Q: A tyrosine sits on one of the target's helices, beside a stretch of leucines and charged side chains. What protein is this, and how are mutants of its binder assessed?

A: It is a DUF6998 domain-containing protein from Micrococcaceae, possibly just one domain of it. Every structure here, and every verdict on binding, comes from computation rather than measurement.

Q: The target sequence is: MGFVNQHNLSNLSDGDLVRLEARLRSEFQHRGLTRTSSDLMGEIAEYAAHRVYGGQLLSPGNPSADIQDSDGHRIQVKSRTLDPTVKRHFSFGSWDFDVAVCLRFDRATNKLQWARKYELDELKGLWSKHPRGYRLTTGRAKQHGRDVTAKFEAVLAQMDSTTSPHLTPSPVLA

The starting 72-residue minibinder is: SKKPMSYEEILQLAKQVAKELRSGMSKKSDKEIKKMIIKQFLKMVFEVLKKQGQIDVSKEEEEEIIKEALSS

In silico complex, binder last:
């Protein structure tokens, strides 16, 4: 435990650490030590959205926070971290926002698969009613809205530049 | 130990783990990303310890401990 962690963490970028979390989480789950859920990529999604759109994060202590951009538009950020081909949904508790961004991350690697942006009026034609709010399937989410994957990939790629100078992205530690 | 750790023992463990993780991370690492990563690692450690019967705190207590460990 200690010798591997002490030896190499300073050589890992923030992106490498995020990918390492996916591998550790998978191993702990394989050993029956932990459950499947993780909040990390939801927090990363909000962080990235704030860098893409600017403005202010509005929900201290809750990683699913609203963003208010510099024009006053309220942006909801929703993310799912899922195995390939798994179909789930994004859940919305209200209509009280202007724009939503939905992101899908690969569960095994924490890598972004896609990100899409929607105006509220567009979402009203896409989601279905549920007792606790509204749901948009991941399949319908991918088929509609504006593709903003490249914008998010650019911000997430900046996390790979937080290592020592001259270091390319490192192999993931196991 | 055969009995669950006290709240204060859990808090000191969480602070020590956070300190060790932080000391091993790059100085160039984004401060908020560091906190997110440390928070997730603490949650995994707590889940393991709960499964082993070594800690027994409420979800609210766990969140308070993690928050305090991240602020130190």
């Amino acid at each position: 435990m200690g010798f591997v962690n002490q030896h190499n963490l300073s050589n890992l970028s923030d992106g490498d650490l995020v990918r390492l979390e996916a591998r550790l989480r998978s191993e702990f789950q394989h050993r029956g030590l932990t459950r499947t859920s993780s909040d990390l990529m939801g927090e990363i999604a909000e962080y990235a959205a704030h860098r893409v759109y600017g403005g202010q994060l509005l929900s201290p202590g809750n990683p699913s926070a609203d963003i208010q951009d510099s024009d006053g538009h309220r942006i909801q950020v929703k993310s799912r971290t899922l195995d390939p081909t798994v179909k789930r949904h994004f859940s919305f508790g209200s209509w009280d926002f202007d724009v939503a961004v939905c992101l899908r991350f690969d569960r095994a690697t924490n890598k972004l698969q896609w990100a899409r942006k929607y105006e509220l009026d567009e979402l009203k034609g896409l989601w279905s009613k549920h007792p606790r709010g509204y749901r948009l399937t991941t399949g319908r989410a991918k088929q509609h809205g504006r593709d903003v994957t490249a914008k998010f990939e650019a911000v997430l790629a900046q996390m790979d530049s937080t290592t020592s100078p001259h270091l390319t992205p490192s192999p993931v530690l196991a | 130990s055969k009995k669950p750790m006290s709240y204060e023992e859990i808090l000191q463990l969480a602070k020590q783990v956070a300190k060790e993780l932080r000391s091993g991370m790059s100085k160039k690492s984004d401060k908020e990303i560091k906190k997110m990563i440390i928070k997730q690692f603490l949650k995994m450690v707590f889940e393991v310890l709960k499964k082993q019967g070594q800690i027994d705190v409420s979800k609210e207590e766990e969140e308070e401990i993690i928050k305090e460990a991240l602020s130190s």

Take M36E with I37M, in the binder's second helix. Met36 packs against the target's Glu43, Ile44 and Tyr47, and Ile37 against its Leu17. What happens?

A: The mutant is predicted to bind much more weakly than the starting design, our initial baseline. No reliable bound structure emerges. A carboxylate beside the target's Glu43 and Ile44 could suffer both repulsion and burial, though either swap may be responsible.

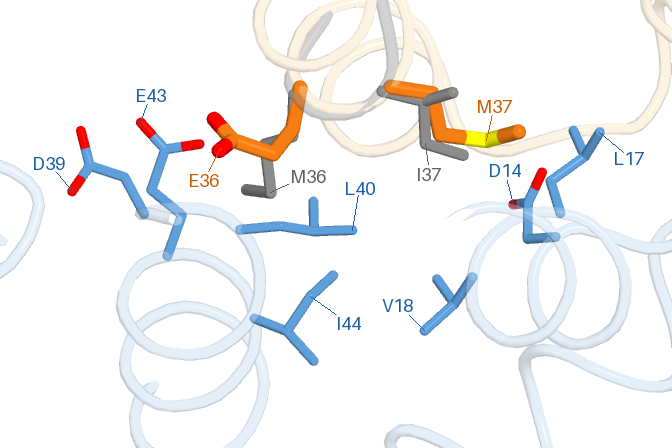
M36E and I37M, overlaid on the earlier pose near the target's Leu17, Glu43 and Ile44, with old side chains gray, new ones orange and target residues blue. Throughout, dashed lines are the polar contacts of just the one model drawn; some don't hold up in repeat predictions, and the text doesn't count them.

Q: What about D30N with M44F? Asp30, in the binder's loop, hydrogen-bonds to the target's Tyr47 and, through its backbone, to Asp14. Met44 lies against the target's Arg25 and Phe28.

A: Together they are predicted to be strongly deleterious. The model cannot place the binder with confidence. Asparagine may accept tyrosine's hydrogen bond less well, or a rigid ring may not fit where methionine bends.

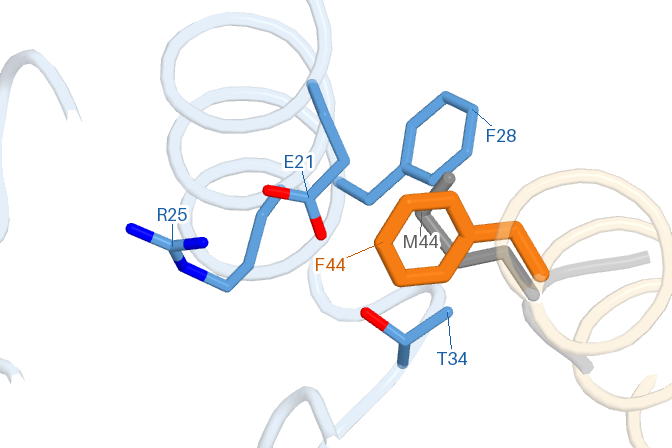
M44F beside the target's Arg25 and Phe28.

Q: The binder's Lys39 and Lys43 form salt bridges with the target's Glu43 and Asp39, respectively. How do K39M and K43H fare?

A: Predicted binding falls sharply, and the docking becomes uncertain. Methionine is uncharged and histidine mostly so, which probably leaves both target acids without partners.

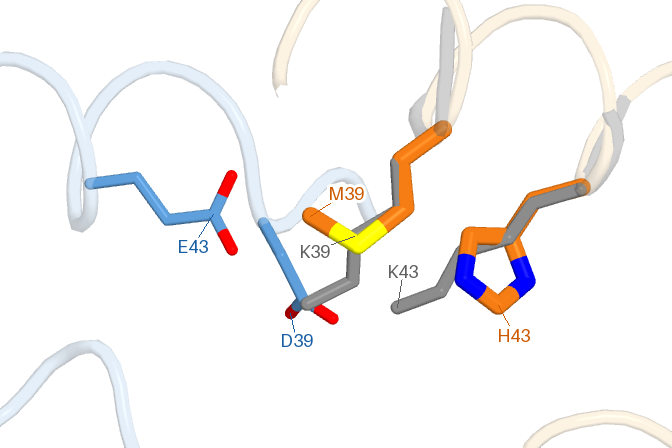
K39M and K43H, overlaid on the earlier pose by the target's Asp39 and Glu43.

Q: And G24I with K51N? Gly24, in the binder's first helix, makes a backbone hydrogen bond with the target's Ser10. Lys51 bonds to the backbone of the target's Gly32 and rests on Leu33.

A: This mutant is predicted to bind much more tightly and becomes the baseline. Ile24 packs on the target's Leu12 and pairs backbones with Asn11 and Leu12, while Asn51 bonds to Leu33's backbone. The binder's Ser26 also gains a backbone bond to Leu12, and its Glu32 and Ile37 reach the target's Tyr47 and Asp14, respectively. Added hydrophobic surface and backbone pairing may help, but the swaps' shares are unknown.

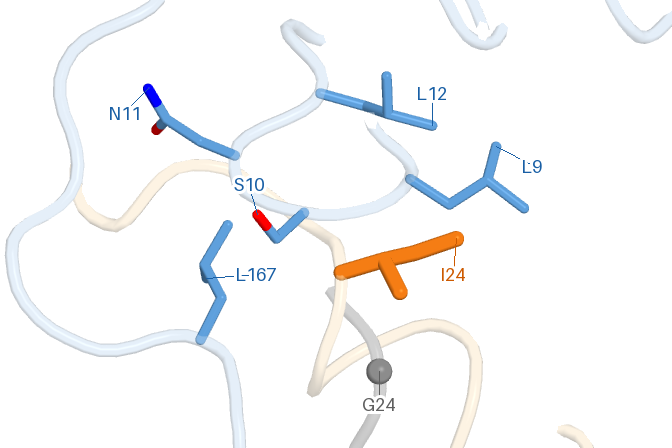
G24I near the target's Ser10, Asn11 and Leu12.

Q: Now E32I, M36I and Q40G, all in the second helix. Glu32 touches the target's Tyr47, and Met36 its Glu43, Ile44 and Tyr47. Gln40 hydrogen-bonds to the target's Glu21 and Ser38 and packs on Leu40.

A: The trio is predicted to be beneficial and is carried forward. Ile32 stays on Tyr47, Ile36 keeps Glu43 and Ile44, and Gly40 has no stable contact. The binder's Lys39 and Phe41 add packing on the target's Glu43 and Leu17, although the bonds and packing with Leu12 disappear. Removing glutamine might let the helix settle more snugly, but the contacts give no clear explanation.

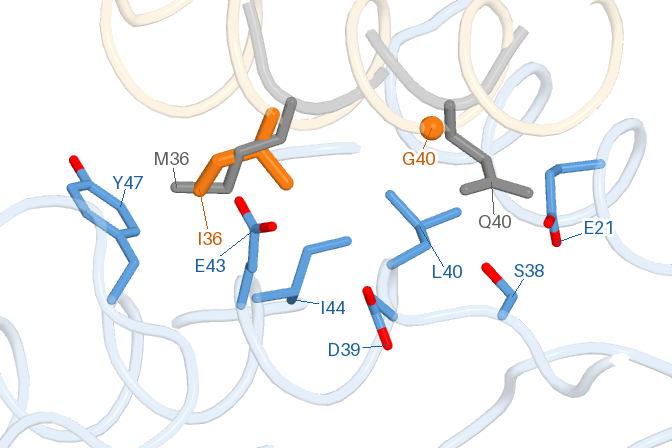
M36I and Q40G among the target's Glu21, Ser38, Glu43 and Ile44.

Q: What do M25W, S26H and F41P do? In the binder's loop, Met25 touches the target's Leu17 and Ser26 its Thr162. Phe41 covers the target's Leu17, Leu20 and Glu21.

A: They are predicted to be severely deleterious, leaving no trustworthy complex. Proline removes an aromatic face and tends to break a helix, while the larger loop residues could crowd the target. Any of these could be the cause.

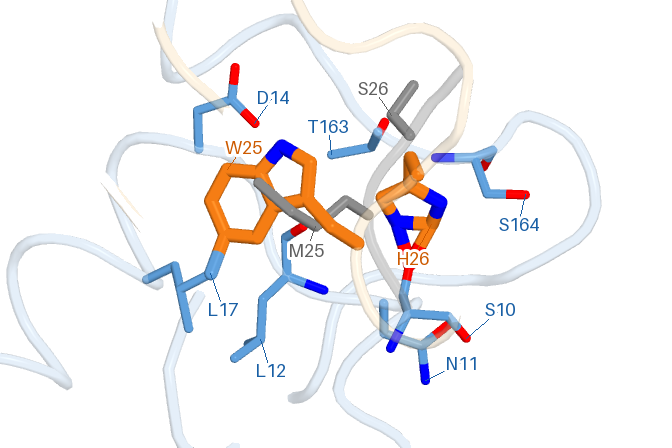
M25W and S26H near the target's Leu12, Leu17 and Thr163.

Q: Consider I32E with M44L. Ile32 rests on the target's Tyr47, and Met44 on its Leu24, Arg25 and Phe28.

A: The pair is predicted to be neutral, so the baseline stands. Both new residues keep the same partners. Leucine seems a fair substitute for methionine, and glutamate's carbon chain can apparently lie against the tyrosine too.

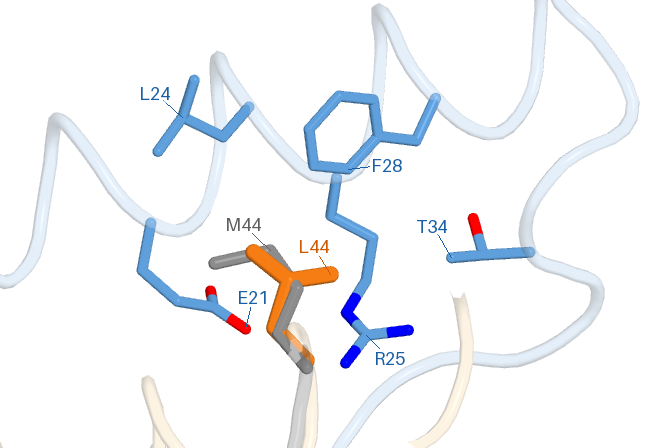
M44L facing the target's Leu24, Arg25 and Phe28.

Q: Suppose M44L comes with Q52L instead. Met44 has those same partners, and Gln52 only grazes the target's Leu33.

A: This mutant is predicted to bind more tightly, and both swaps join the baseline. Leu44 preserves methionine's contacts, and Leu52 now packs on Leu33. Extending the hydrophobic contact along the helix is a plausible reason, though neither swap appears alone.

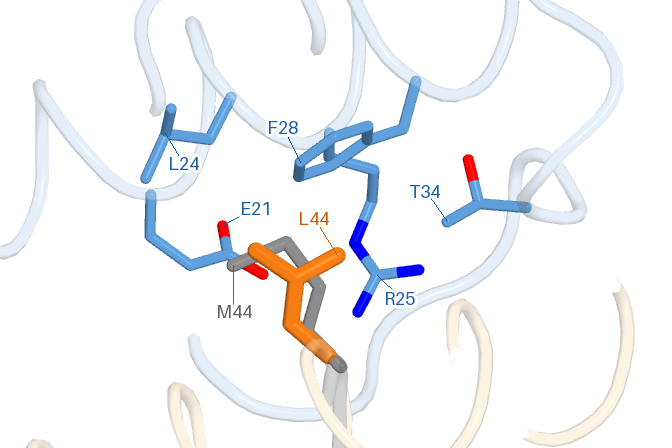
M44L amid the target's Glu21, Leu24, Arg25 and Phe28.

Q: How about K39Q with V48K? Lys39 packs and forms a salt bridge with the target's Glu43, while Val48 sits on its Phe28 and Leu33.

A: The predicted effect is deleterious. Gln39 offers Glu43 only a hydrogen bond, and Lys48 keeps valine's partners but brings a charge to a nonpolar patch. Either cost could outweigh a new contact between the binder's Phe41 and the target's Leu24.

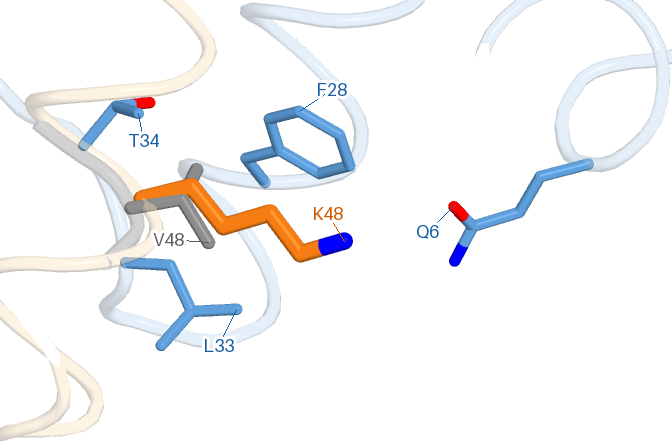
V48K against the target's Phe28 and Leu33.

Q: Take I33R, K39H and E47Y. Ile33 packs among the target's Asp14, Tyr47 and Met159, and Lys39 pairs with its Glu43. The binder's Glu47 forms a salt bridge with the target's Arg25, touches Thr34 and bonds to Arg35's backbone.

A: Binding is predicted to be far weaker. Arg33 gains a salt bridge with Asp14 but approaches the target's like-charged Arg51. His39 only hydrogen-bonds to Glu43, and the binder's new Tyr47 shifts to the target's Thr36 and Asp39. Losing two established salt bridges probably costs more than the new contacts repay.

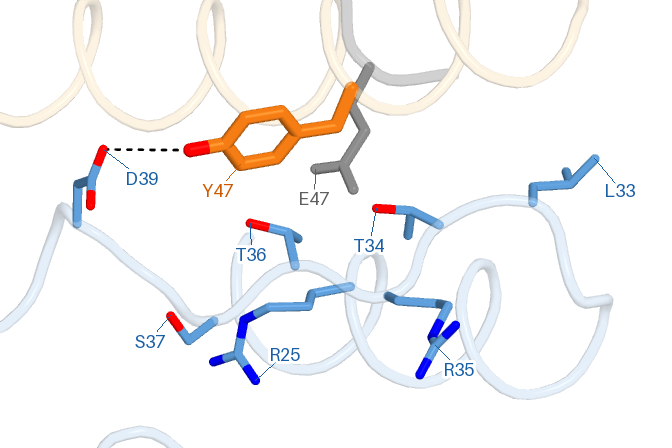
E47Y near the target's Arg25, Thr36 and Asp39.

Q: What follows from L44W with E47Q? Leu44 lies on the target's Leu24, Arg25 and Phe28, and Glu47 holds its Arg25, Thr34 and Arg35.

A: A large loss of affinity is predicted. Trp44 spreads onto the target's Glu21 and Thr34 as well, but Gln47 loses the salt bridge and merely brushes the loop from Thr34 to Ser37. The bulky ring may displace its neighbour, so touching more residues need not mean fitting better.

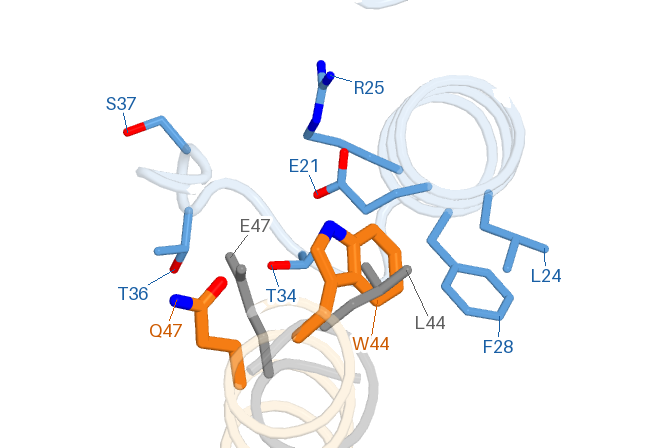
L44W and E47Q beside the target's Arg25, Phe28 and Thr34.

Q: And D30S with I33W? Asp30 packs on and hydrogen-bonds to the target's Tyr47, and Ile33 contacts its Asp14, Tyr47 and Met159.

A: This mutant is predicted to bind more weakly. Ser30 loses the hydrogen bond. Trp33 leaves Asp14 and reaches the target's Ile44, Ala48 and Val155, while keeping Tyr47 and Met159. The extra packing may not repay the lost bond, or the ring may strain the fit.

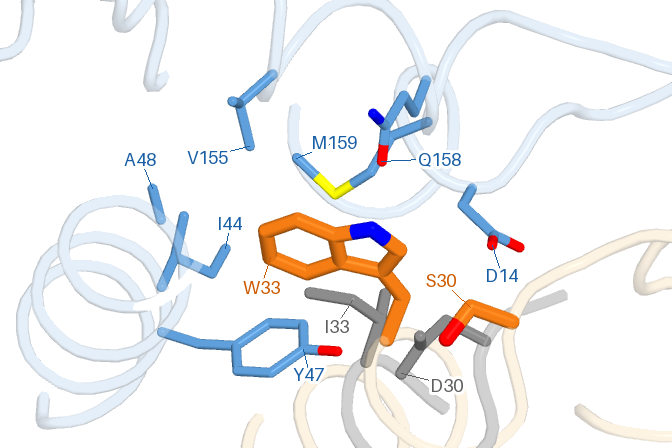
D30S and I33W around the target's Tyr47, Val155 and Met159.

Q: Ile37 packs on the target's Asp14, Leu17 and Val18. Asn51 touches its Leu33 and bonds to that residue's backbone. What of I37R with N51T?

A: They are predicted to be highly deleterious, and no dependable binding mode is found. Arginine would push a long, charged chain into a largely hydrophobic spot, and threonine may be too short for the backbone bond.

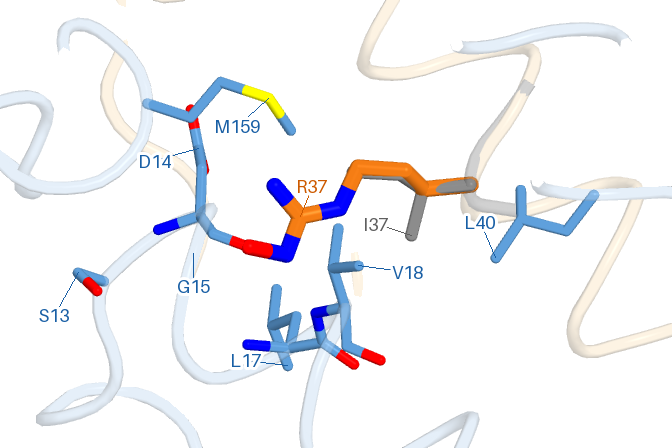
I37R by the target's Asp14, Leu17 and Val18.

Q: How do K27F and E47D compare? Lys27, in the binder's loop, has no lasting target contact. Glu47 engages the target's Arg25, Thr34 and Arg35.

A: Predicted binding is essentially unchanged, and the swaps are not kept. Phe27 also stays clear of the target. Asp47 retains the Arg25 salt bridge and bonds to the target's Thr36. Nearby, the binder's Val48 and Asn51 gain the target's Thr34 while its Leu52 loses Leu33. Charge seems to matter more than length at position 47.

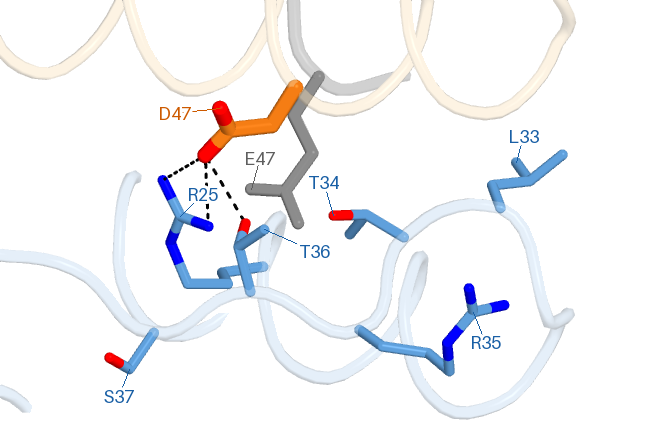
E47D near the target's Arg25 and Thr36.

Q: What about I33L with G40N? Ile33 sits among the target's Asp14, Tyr47 and Met159, and Gly40 is in faint contact with its Glu21 and Leu40.

A: The combination is predicted to be deleterious. Leu33 keeps isoleucine's partners, and Asn40 bonds to the target's Glu43 and Leu40 backbone. However, the binder's Ile36 trades the target's Ile44 for Tyr47, and its Lys39 stops packing on Glu43. A side chain at 40 may nudge the helix, though leucine's different shape could also matter.

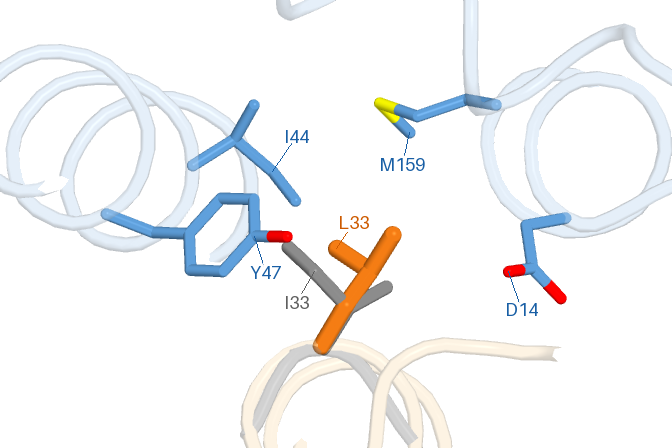
I33L among the target's Asp14, Tyr47 and Met159.

Q: Consider S26T, F41W and E47Q. Ser26 touches the target's Thr162 and Thr163, bonding to the latter's backbone. Phe41 covers its Leu17, Leu20 and Glu21, and Glu47 pairs with its Arg25.

A: Weaker binding is predicted. Thr26 makes only glancing contacts, and Gln47 reduces the salt bridge to a hydrogen bond. Trp41 adds the target's Leu24 and a bond to Leu17's backbone, but the binder's Ile33, Ile36 and Leu44 each lose a partner. The larger ring may disturb their seating, and the missing charge may contribute.

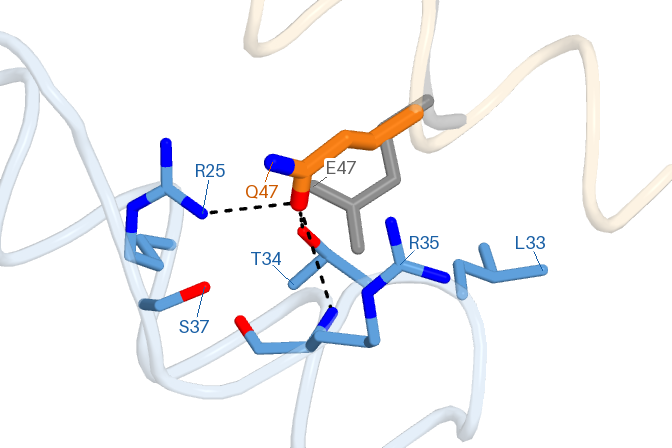
E47Q beside the target's Arg25, Thr34 and Arg35.

Q: And D30M with E47V? Asp30 hydrogen-bonds to the target's Tyr47, and Glu47 to its Arg35 backbone, besides pairing with Arg25.

A: These swaps are predicted to be deleterious. Met30 packs on the tyrosine without the bond, Val47 hardly reaches the target, and the binder's Ile33 loses the target's Met159. Giving up both polar anchors probably outweighs small gains elsewhere.

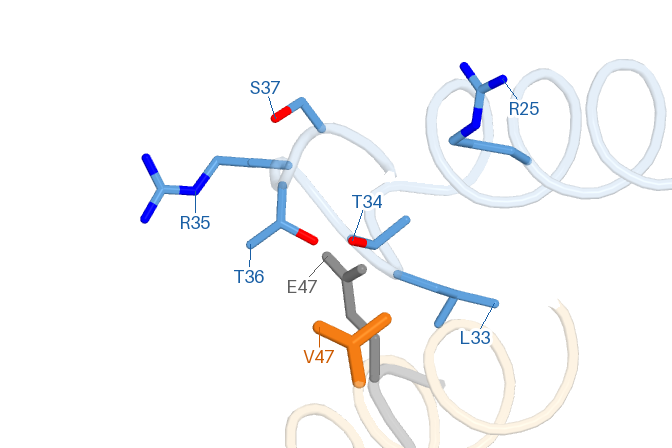
E47V near the target's Arg25, Leu33 and Thr34.

Q: Which design comes out best overall?

A: The one carrying G24I, E32I, M36I, Q40G, M44L, K51N and Q52L. It has a confidently modelled interface and is predicted to bind much more tightly than the start. Its sequence is: SKKPMSYEEILQLAKQVAKELRSIMSKKSDKIIKKIIIKGFLKLVFEVLKNLGQIDVSKEEEEEIIKEALSS

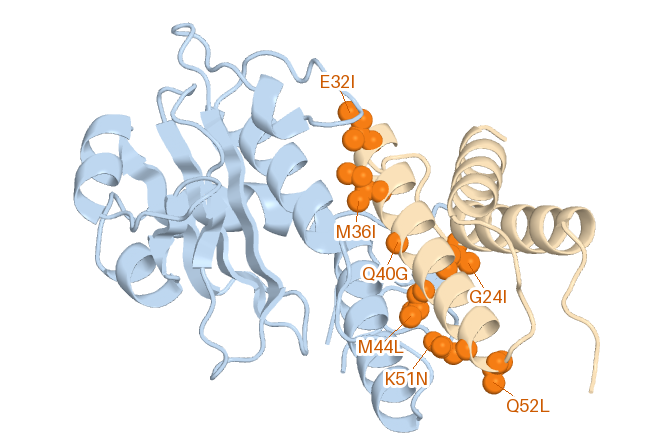
The final complex, with the target pale blue, the binder pale orange and side chains that differ from the start as orange spheres.

Q: What does this target want from a binder?

A: The predictions favor a helix with a hydrophobic face and well-placed charges, though the grouped swaps make single-position lessons tentative. Binder positions 33, 36 and 37 suit isoleucine, against the target's Tyr47, Ile44 and Leu17, respectively. Phe41 covers the target's Leu17 and Leu20, while Leu44, Val48 and Leu52 follow its Leu24, Phe28 and Leu33. Leucine or methionine serves at 44, and the best design has isoleucine at 24 and glycine at 40.

For polar anchors, the predictions favor lysines at binder positions 39 and 43 for the target's Glu43 and Asp39, an acid at 47 for its Arg25, Asp30 for its Tyr47, and Asn51 for its Leu33 backbone. Binder positions 27 and 32 look tolerant. The changes to avoid are those recurring in mutants predicted to bind more weakly: charges at 33, 36, 37 or 48, larger rings at 33, 41 or 44, and loss of the salt bridges. Proline within the contact helix also looks risky.